The binder covered a largely helical surface of a bacterial ArsR family transcriptional regulator, where a hydrophobic patch lay between acidic side chains and lysines. It was a minibinder of 74 residues. Every structure and every effect on binding reported here was computed, not measured.

Target sequence: MSKEEKIMTLHPQGKAGVNILKRRYDFIKDFFLKIVQEHGTITFEKLGDMAVDQLTESFDGKVLWYIVTVKLDLEVRGIIERIPKTSPHQLRMKN

Starting binder sequence: DEEELRELIIEAFEKLAKRLSYPRRRREIRSLIEQFGEEEADVDFVITFLEEIFGDAGGSEEIKELLERIEKLQ

Folding the sequences together gives this model.
């Protein structure tokens, strides 16, 4: 029997990430990037609120946990970036 | 000590939940407390999660002190 595929997410400063189901990672990543791309710049708080509002009924995991998990991974991979010296911190696509 | 560390993490989640005005987000945080108790989670990741969420909820000296105590117990 095949095991469902997992991915080890990346964590800043080389610390250990979380080993999660790849289908959950891909779903959250797709949502995350769609929102960032649509807004150009968005605060992480607003993105988190949108995720909870839109995904809680359909997603088979705890939305905020996965949003933070995937956010950290995308930042380490250089796909998104935190805009320096913003408070609340803002996110955008990294060139 | 693992039991003390777990109690401090739960306390940090409870204080964070009380500071959030958005009810659905508050329910999410309380649900995470239950999940943390049922699943083994990496403490370093939990601290990072709290720091990410705490930074957007506004600074509280209570939460900041709890995170520092949690870091010392590692």
């Amino acid at each position: 029997m095949s095991k469902e595929e997992k991915i080890m997410t990346l964590h800043p400063q080389g610390k250990a990430g979380v080993n999660i189901l790849k289908r959950r990672y891909d779903f959250i990543k797709d949502f995350f990037l769609k929102i960032v791309q649509e807004h150009g710049t968005i605060t992480f708080e607003k993105l988190g609120d949108m995720a909870v509002d839109q995904l809680t009924e359909s997603f088979d995991g705890k939305v905020l946990w996965y949003i933070v998990t995937v956010k950290l991974d995308l930042e380490v991979r250089g796909i998104i970036e935190r805009i320096p010296k913003t408070s609340p911190h803002q996110l955008r696509m990294k060139n | 000590d693992e039991e003390e560390l777990r109690e401090l993490i739960i306390e940090a989640f409870e204080k964070l939940a009380k500071r959030l005005s958005y009810p659905r987000r508050r329910r999410e945080i309380r649900s995470l407390i239950e999940q943390f108790g049922e699943e083994e989670a990496d403490v370093d990741f939990v601290i990072t999660f709290l720091e990410e969420i705490f930074g957007d909820a506004g600074g509280s000296e209570e939460i900041k002190e709890l995170l520092e105590r949690i870091e010392k117990l590692q």

At the start, binder Leu32, Phe45, Phe49 and Ile53 covered the patch around target Leu64, Trp65 and Val68. Binder Tyr22, Arg24 and Arg25 faced an acidic stretch that included Asp49 and Asp53. Binder Glu28 hydrogen-bonded to the backbone of target Val63, and binder Glu52 formed a salt bridge with target Lys71.

In trial 1, owing to lysine in place of Arg25, leucine in place of Ala41 and serine in place of Thr48, the complex was predicted to strengthen. In helix 2, Lys25 kept the salt bridge to target Asp49 and exchanged the one to Glu45 for a backbone hydrogen bond. In helix 3, Ser48 retained the hydrogen bond to target His11 but lost contact with Leu72, while loop residue Leu41 made no stable contact. No mutation could be credited alone, and all three entered the current lead.

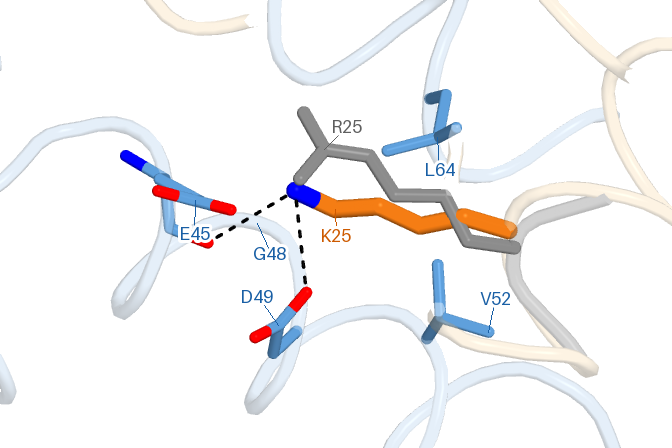
Lysine in place of binder Arg25 near target Glu45, Asp49 and Leu64, with the old side chain gray, the new one orange and target residues blue. Here and below, any dashes link polar atoms that lie close in one sampled model; the text follows the consensus of the predictions, so the two can differ.

Should the binder carry leucine in place of Tyr22 and aspartate in place of Glu52, as in trial 2, its affinity was expected to fall sharply. The variant could not be placed reliably on the target. Leucine could not supply the hydrogen bond from loop residue Tyr22 to target Asp53, and the shorter aspartate in helix 3 may have fallen short of target Lys71. The current lead was retained.

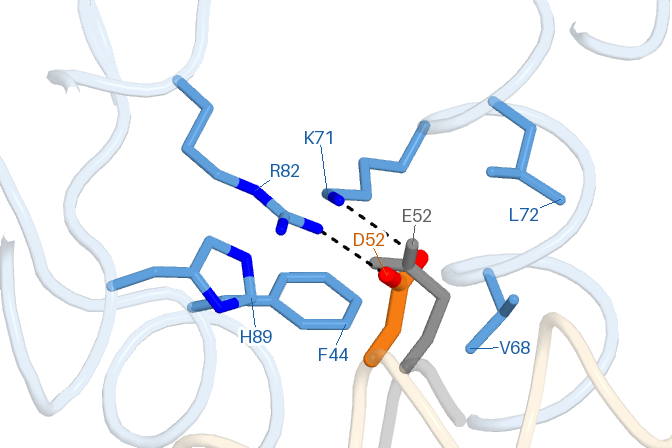
Aspartate in place of binder Glu52, near target Val68, Lys71 and Leu72.

Trial 3 assessed asparagine in place of Glu28, tyrosine in place of Phe49 and lysine in place of Glu52; the computed verdict was strongly detrimental. No dependable binding mode emerged, and the variant was dropped. Plausible causes were the loss of a carboxylate beside the backbone of target Val63, a hydroxyl added against the hydrophobic patch, and a positive charge facing target Lys71.

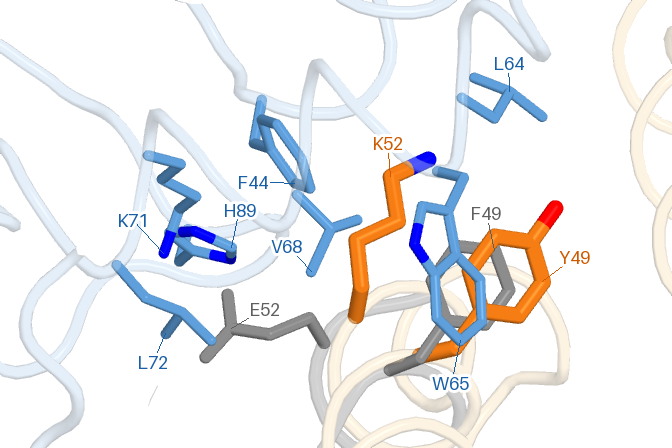
Lysine in place of binder Glu52 and tyrosine in place of Phe49, overlaid on the earlier pose near target Trp65, Val68 and Lys71.

In trial 4, the binder was altered by leucine in place of both Glu28 and Phe36. Its predicted grip was thereby loosened, and its position became uncertain. A leucine side chain in helix 2 could not hydrogen-bond to target Val63, and the loop mutation removed a ring that had rested on target Trp65. Neither was kept.

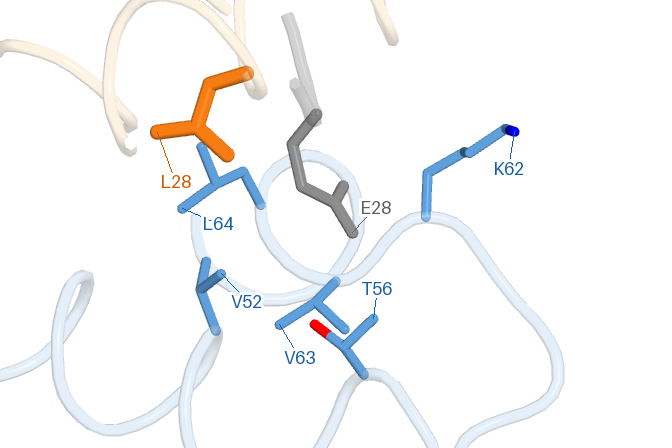
Leucine in place of binder Glu28, overlaid on the earlier pose near target Lys62, Val63 and Leu64.

Carrying lysine in place of Glu28, aspartate in place of Ser31 and leucine in place of Phe49, the trial 5 binder was predicted to bind far worse than the current lead. It adopted no clear pose and was discarded. Glu28 had lain against target Lys62, so reversing its charge may have caused repulsion. The other mutations replaced a hydrogen-bond partner of that lysine and a ring covering target Leu64, Trp65 and Val68.

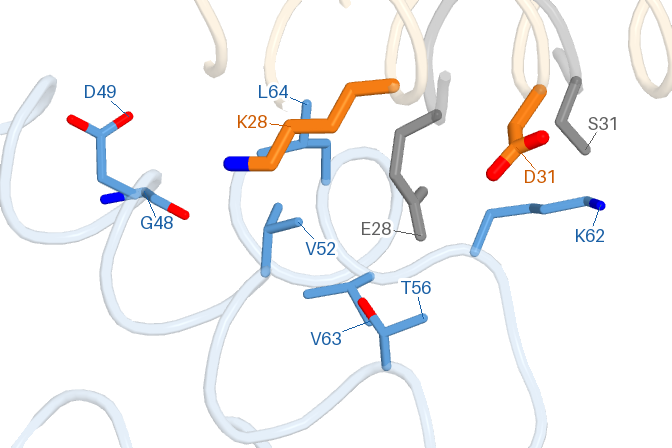
Lysine in place of binder Glu28 and aspartate in place of Ser31, overlaid on the earlier pose near target Lys62, Val63 and Leu64.

In trial 6, owing to aspartate in place of Tyr22, lysine in place of Glu28 and asparagine in place of Ser48, the modelled complex weakened greatly. Its geometry was again unresolved. Besides repeating the charge reversal at position 28, the variant put an acid where Tyr22 had met target Asp49 and Asp53, and may have disturbed the hydrogen bond to target His11. The current lead stood.

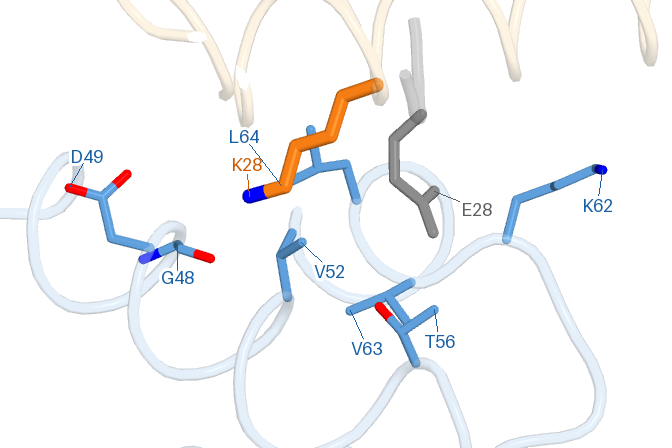
Lysine in place of binder Glu28, overlaid on the earlier pose near target Val52, Lys62 and Val63.

Should the binder carry lysine in place of Arg24, the sole mutation of trial 7, its affinity was expected to rise. Both side chains reached from helix 2 to touch target Val52 and pair with Asp53, so the local contacts did not explain the gain. Elsewhere, binder Phe45 picked up target Val68 and binder Glu52 reached target Phe44. Lys24 was carried forward.

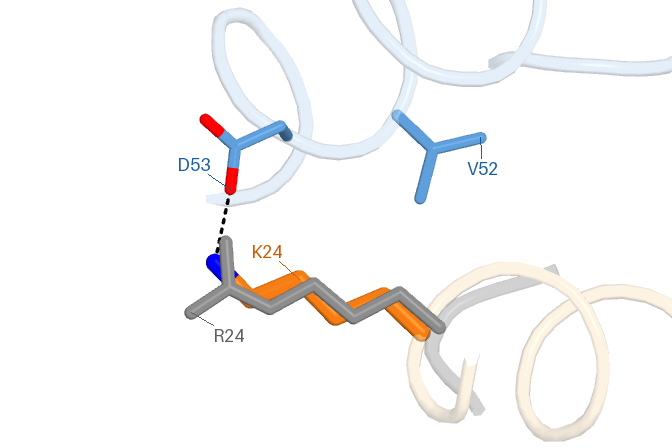
Lysine in place of binder Arg24, near target Val52 and Asp53.

Trial 8 assessed histidine in place of Tyr22 and valine in place of Ile29; the computed verdict was beneficial. Histidine, another polar ring, preserved the contact with target Asp49 and the hydrogen bond to Asp53 while also touching Val52. The smaller Val29 in helix 2 withdrew from target Leu64, and neighbouring binder Glu28 gained a hydrogen bond to the backbone of target Trp65. Both mutations joined the current lead.

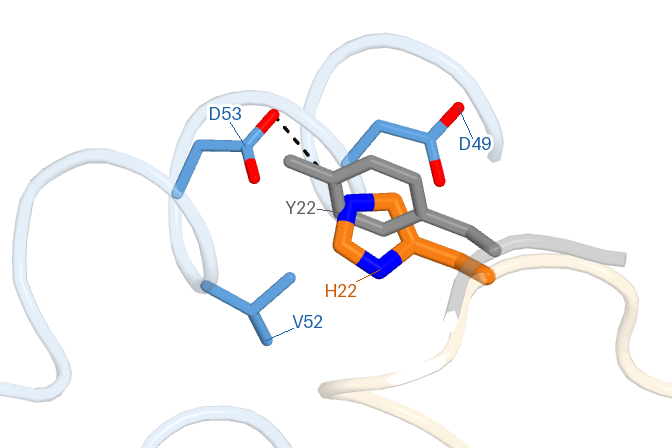
Histidine in place of binder Tyr22, near target Asp49, Val52 and Asp53.

In trial 9, helix 3 was altered by histidine in place of Asp44 and tryptophan in place of Glu52. The binder's predicted grip was thereby greatly loosened, and its pose shifted. Position 52 lost salt bridges to target Lys71 and Arg82 and settled near Phe44 and Leu64, while position 44 moved from target Lys15 toward His11 and Gln13. The new packing apparently did not compensate, and the variant was set aside.

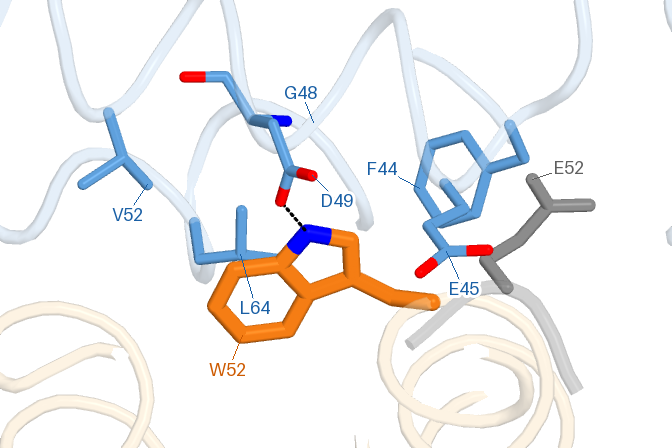
Tryptophan in place of binder Glu52 near target Phe44, Asp49 and Leu64, with the old binder overlaid on the new pose.

Carrying isoleucine in place of Leu32 and methionine in place of Phe45, the trial 10 binder was predicted to bind much like the current lead. Ile32 in helix 2 kept target Lys62 and added Trp65. Met45 in helix 3 kept target Trp65, Val68 and Thr69 and added Leu72. These sites seemed to tolerate other hydrophobic side chains of similar size, but neither mutation was adopted.

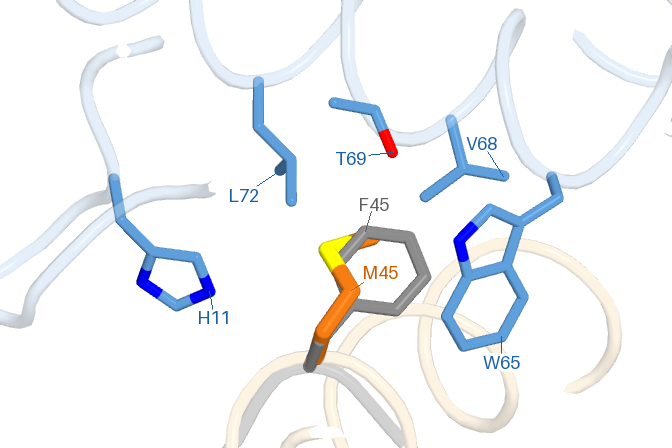
Methionine in place of binder Phe45, near target Trp65, Val68, Thr69 and Leu72.

In trial 11, owing to tyrosine in place of His22, aspartate in place of Gln35 and proline in place of Asp42, the complex was predicted to strengthen. The restored Tyr22 still hydrogen-bonded to target Asp53. Asp35 in helix 2 turned a glancing contact with target Lys62 into a salt bridge, and Pro42 settled against target Val18. In the same loop, binder Glu39 paired with target Lys6 and binder Glu40 met target Ile20, perhaps because proline restrained the backbone. All three mutations were kept.

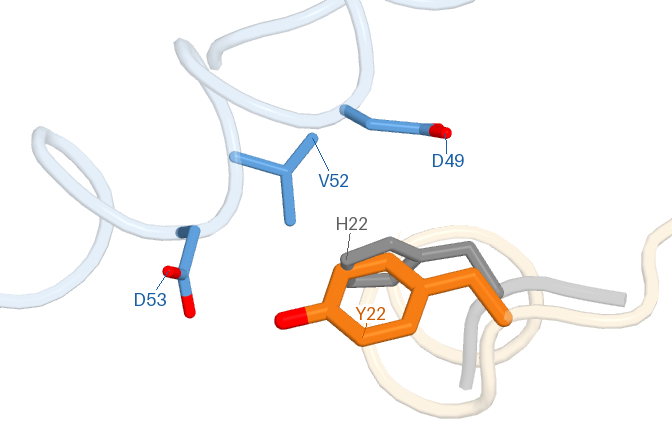
Tyrosine in place of binder His22, near target Asp49, Val52 and Asp53.

Should the binder carry leucine in place of both Glu40 and Phe49, as in trial 12, its affinity was expected to fall steeply. Glu40 had formed a salt bridge with target Arg24 and hydrogen bonds with Tyr66 and the Leu21 backbone, whereas Leu40 held no lasting contact. Leu49 still touched target Trp65 and Val68 but no longer reached Leu64. Either loss could have mattered, and the current lead was unchanged.

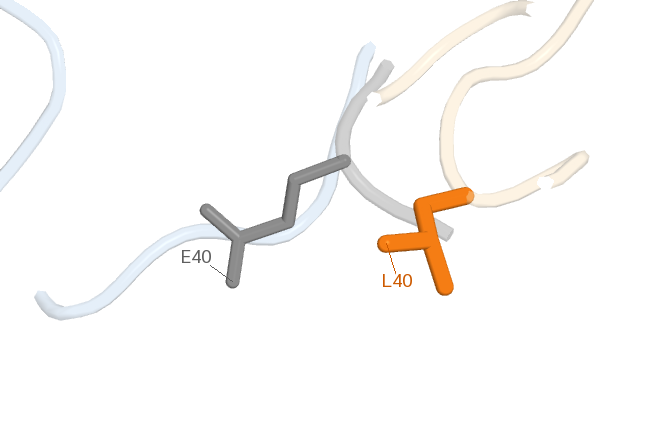
Leucine in place of binder Glu40, with the old binder overlaid on the new pose and no target residue near enough to draw.

Trial 13 assessed asparagine in place of Lys25, tyrosine in place of Glu40 and valine in place of Phe49; the computed verdict was strongly detrimental. No trustworthy complex was obtained, and the variant was dropped. It lacked the charges that had paired with target Asp49 and Arg24, and valine was probably too small to span the hydrophobic patch.

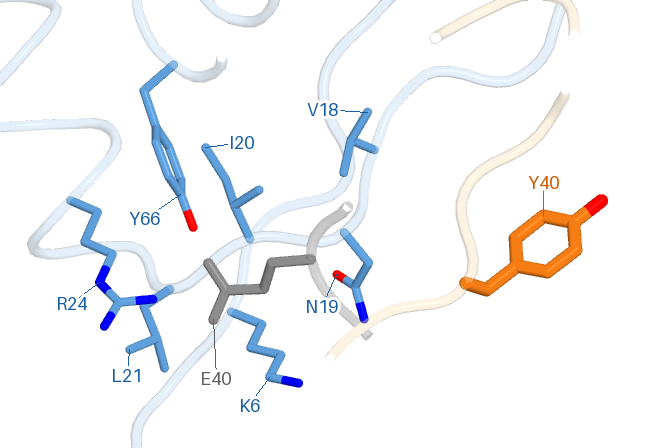
Tyrosine in place of binder Glu40, overlaid on the earlier pose near target Ile20, Leu21, Arg24 and Tyr66.

In trial 14, the binder was altered by glutamine in place of Glu39, isoleucine in place of Leu41 and histidine in place of Pro42. Its predicted grip was thereby loosened. These loop positions lost their respective contacts with target Lys6, Trp65 and Val18. Even the unchanged binder Glu40 let go of target Ile20 and the Leu21 backbone, suggesting that the loop engaged as a unit. None of the mutations was retained.

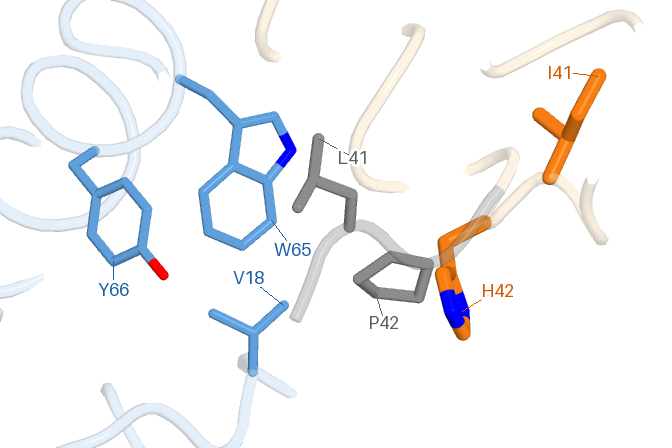
Histidine in place of binder Pro42 and isoleucine in place of Leu41, near target Val18, Trp65 and Tyr66.

Carrying isoleucine in place of Leu20 and aspartate in place of Glu28, the trial 15 binder was predicted to bind better than the current lead. Asp28 kept the hydrogen bonds to the backbone of target Val63 and Leu64 and traded packing on Lys62 for Val52, while binder Ser31 came against that lysine. The shorter acid may have made the same bonds with less flexibility to lose. Loop position 20 had no persistent target contact before or after, although an indirect effect remained possible. Both mutations were adopted.

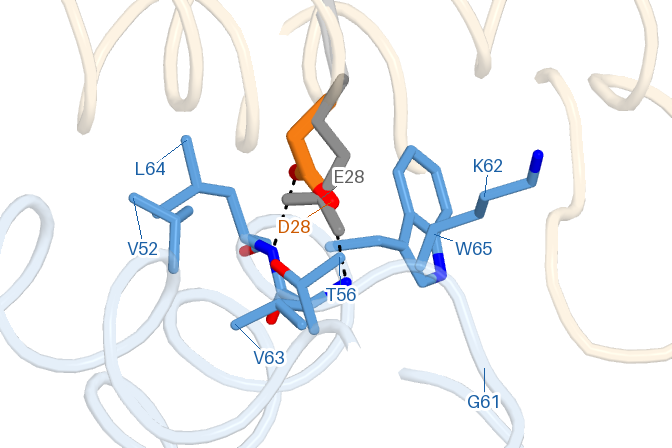
Aspartate in place of binder Glu28, near target Val52, Lys62, Val63 and Leu64.

In trial 16, owing to histidine in place of Lys24, glutamine in place of Glu40 and methionine in place of Glu52, the modelled complex weakened greatly. The binder shifted, and position 24 moved from target Val52 to Thr56. Gln40 kept none of the glutamate's contacts, and Met52 touched target Phe44 and Val68 without the salt bridge to Lys71. Since both replacements resembled glutamate in size, lost charge was a likely cause. The current lead stood.

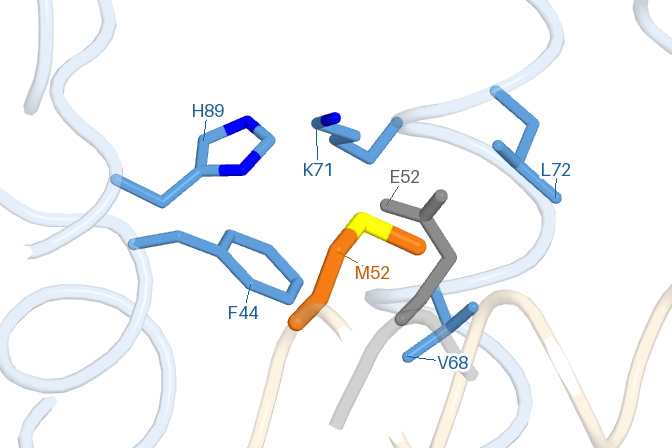
Methionine in place of binder Glu52, near target Phe44, Val68 and Lys71.

Should the binder carry glutamate in place of Pro23 and threonine in place of Asp56, as in trial 17, its affinity was expected to rise. Position 23, at the start of helix 2, made no stable target contact in either form. Loop residue Asp56 had only grazed target Ser87, and Thr56 found no lasting partner. Binder Asp35 gained packing against target Lys62, but the contacts otherwise left the improvement unexplained. Both mutations were kept.

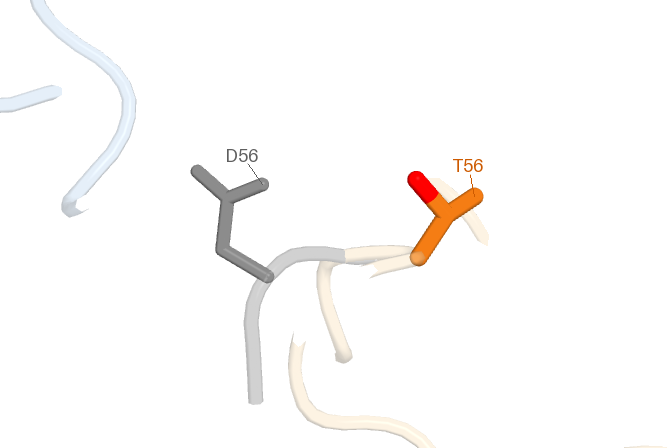
Threonine in place of binder Asp56, with the old binder overlaid on the new pose and no target residue near enough to draw.

The trial 17 design was the best overall and was predicted to bind far better than the starting binder. Its new residues were Ile20, Glu23, Lys24, Lys25, Asp28, Val29, Asp35, Leu41, Pro42, Ser48 and Thr56.

Final binder sequence: DEEELRELIIEAFEKLAKRISYEKKRRDVRSLIEDFGEEELPVDFVISFLEEIFGTAGGSEEIKELLERIEKLQ

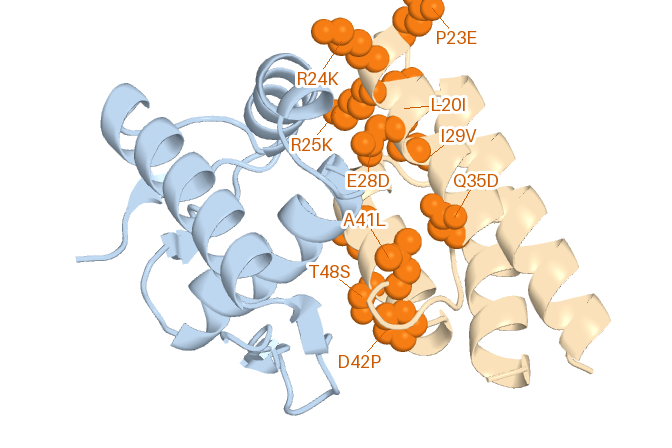
The whole final complex, with the target pale blue, the binder pale orange and side chains that differ from the start as orange spheres.

The predictions favored a hydrophobic center surrounded by well-placed acids, although most mutations came in groups and their individual roles were inferred. Binder Phe45 and Phe49, supported by Leu32, Leu41, Val46 and Ile53, covered the patch around target Leu64, Trp65 and Val68. Isoleucine at 32 and methionine at 45 were tolerated together, whereas every variant that replaced Phe49 fared far worse. Three binder acids appeared to anchor this center: aspartate or glutamate at 28 against the backbone of target Val63 and Leu64, Glu40 against target Leu21, Arg24 and Tyr66, and Glu52 against target Lys71. Shortening the acid accompanied a gain at 28 but a large loss at 52.

At the edges, the predictions favored a hydrogen-bonding ring at binder position 22 and lysines at 24 and 25 along the target's acidic stretch, Asp35 opposite target Lys62, and a small hydroxyl side chain at 48 for target His11. They also favored keeping binder Glu39, Leu41 and Pro42 together in the loop. They disfavored designs that neutralized or reversed the anchoring acids, shrank Phe49 or added a hydroxyl to it, or placed like charges opposite each other across the interface.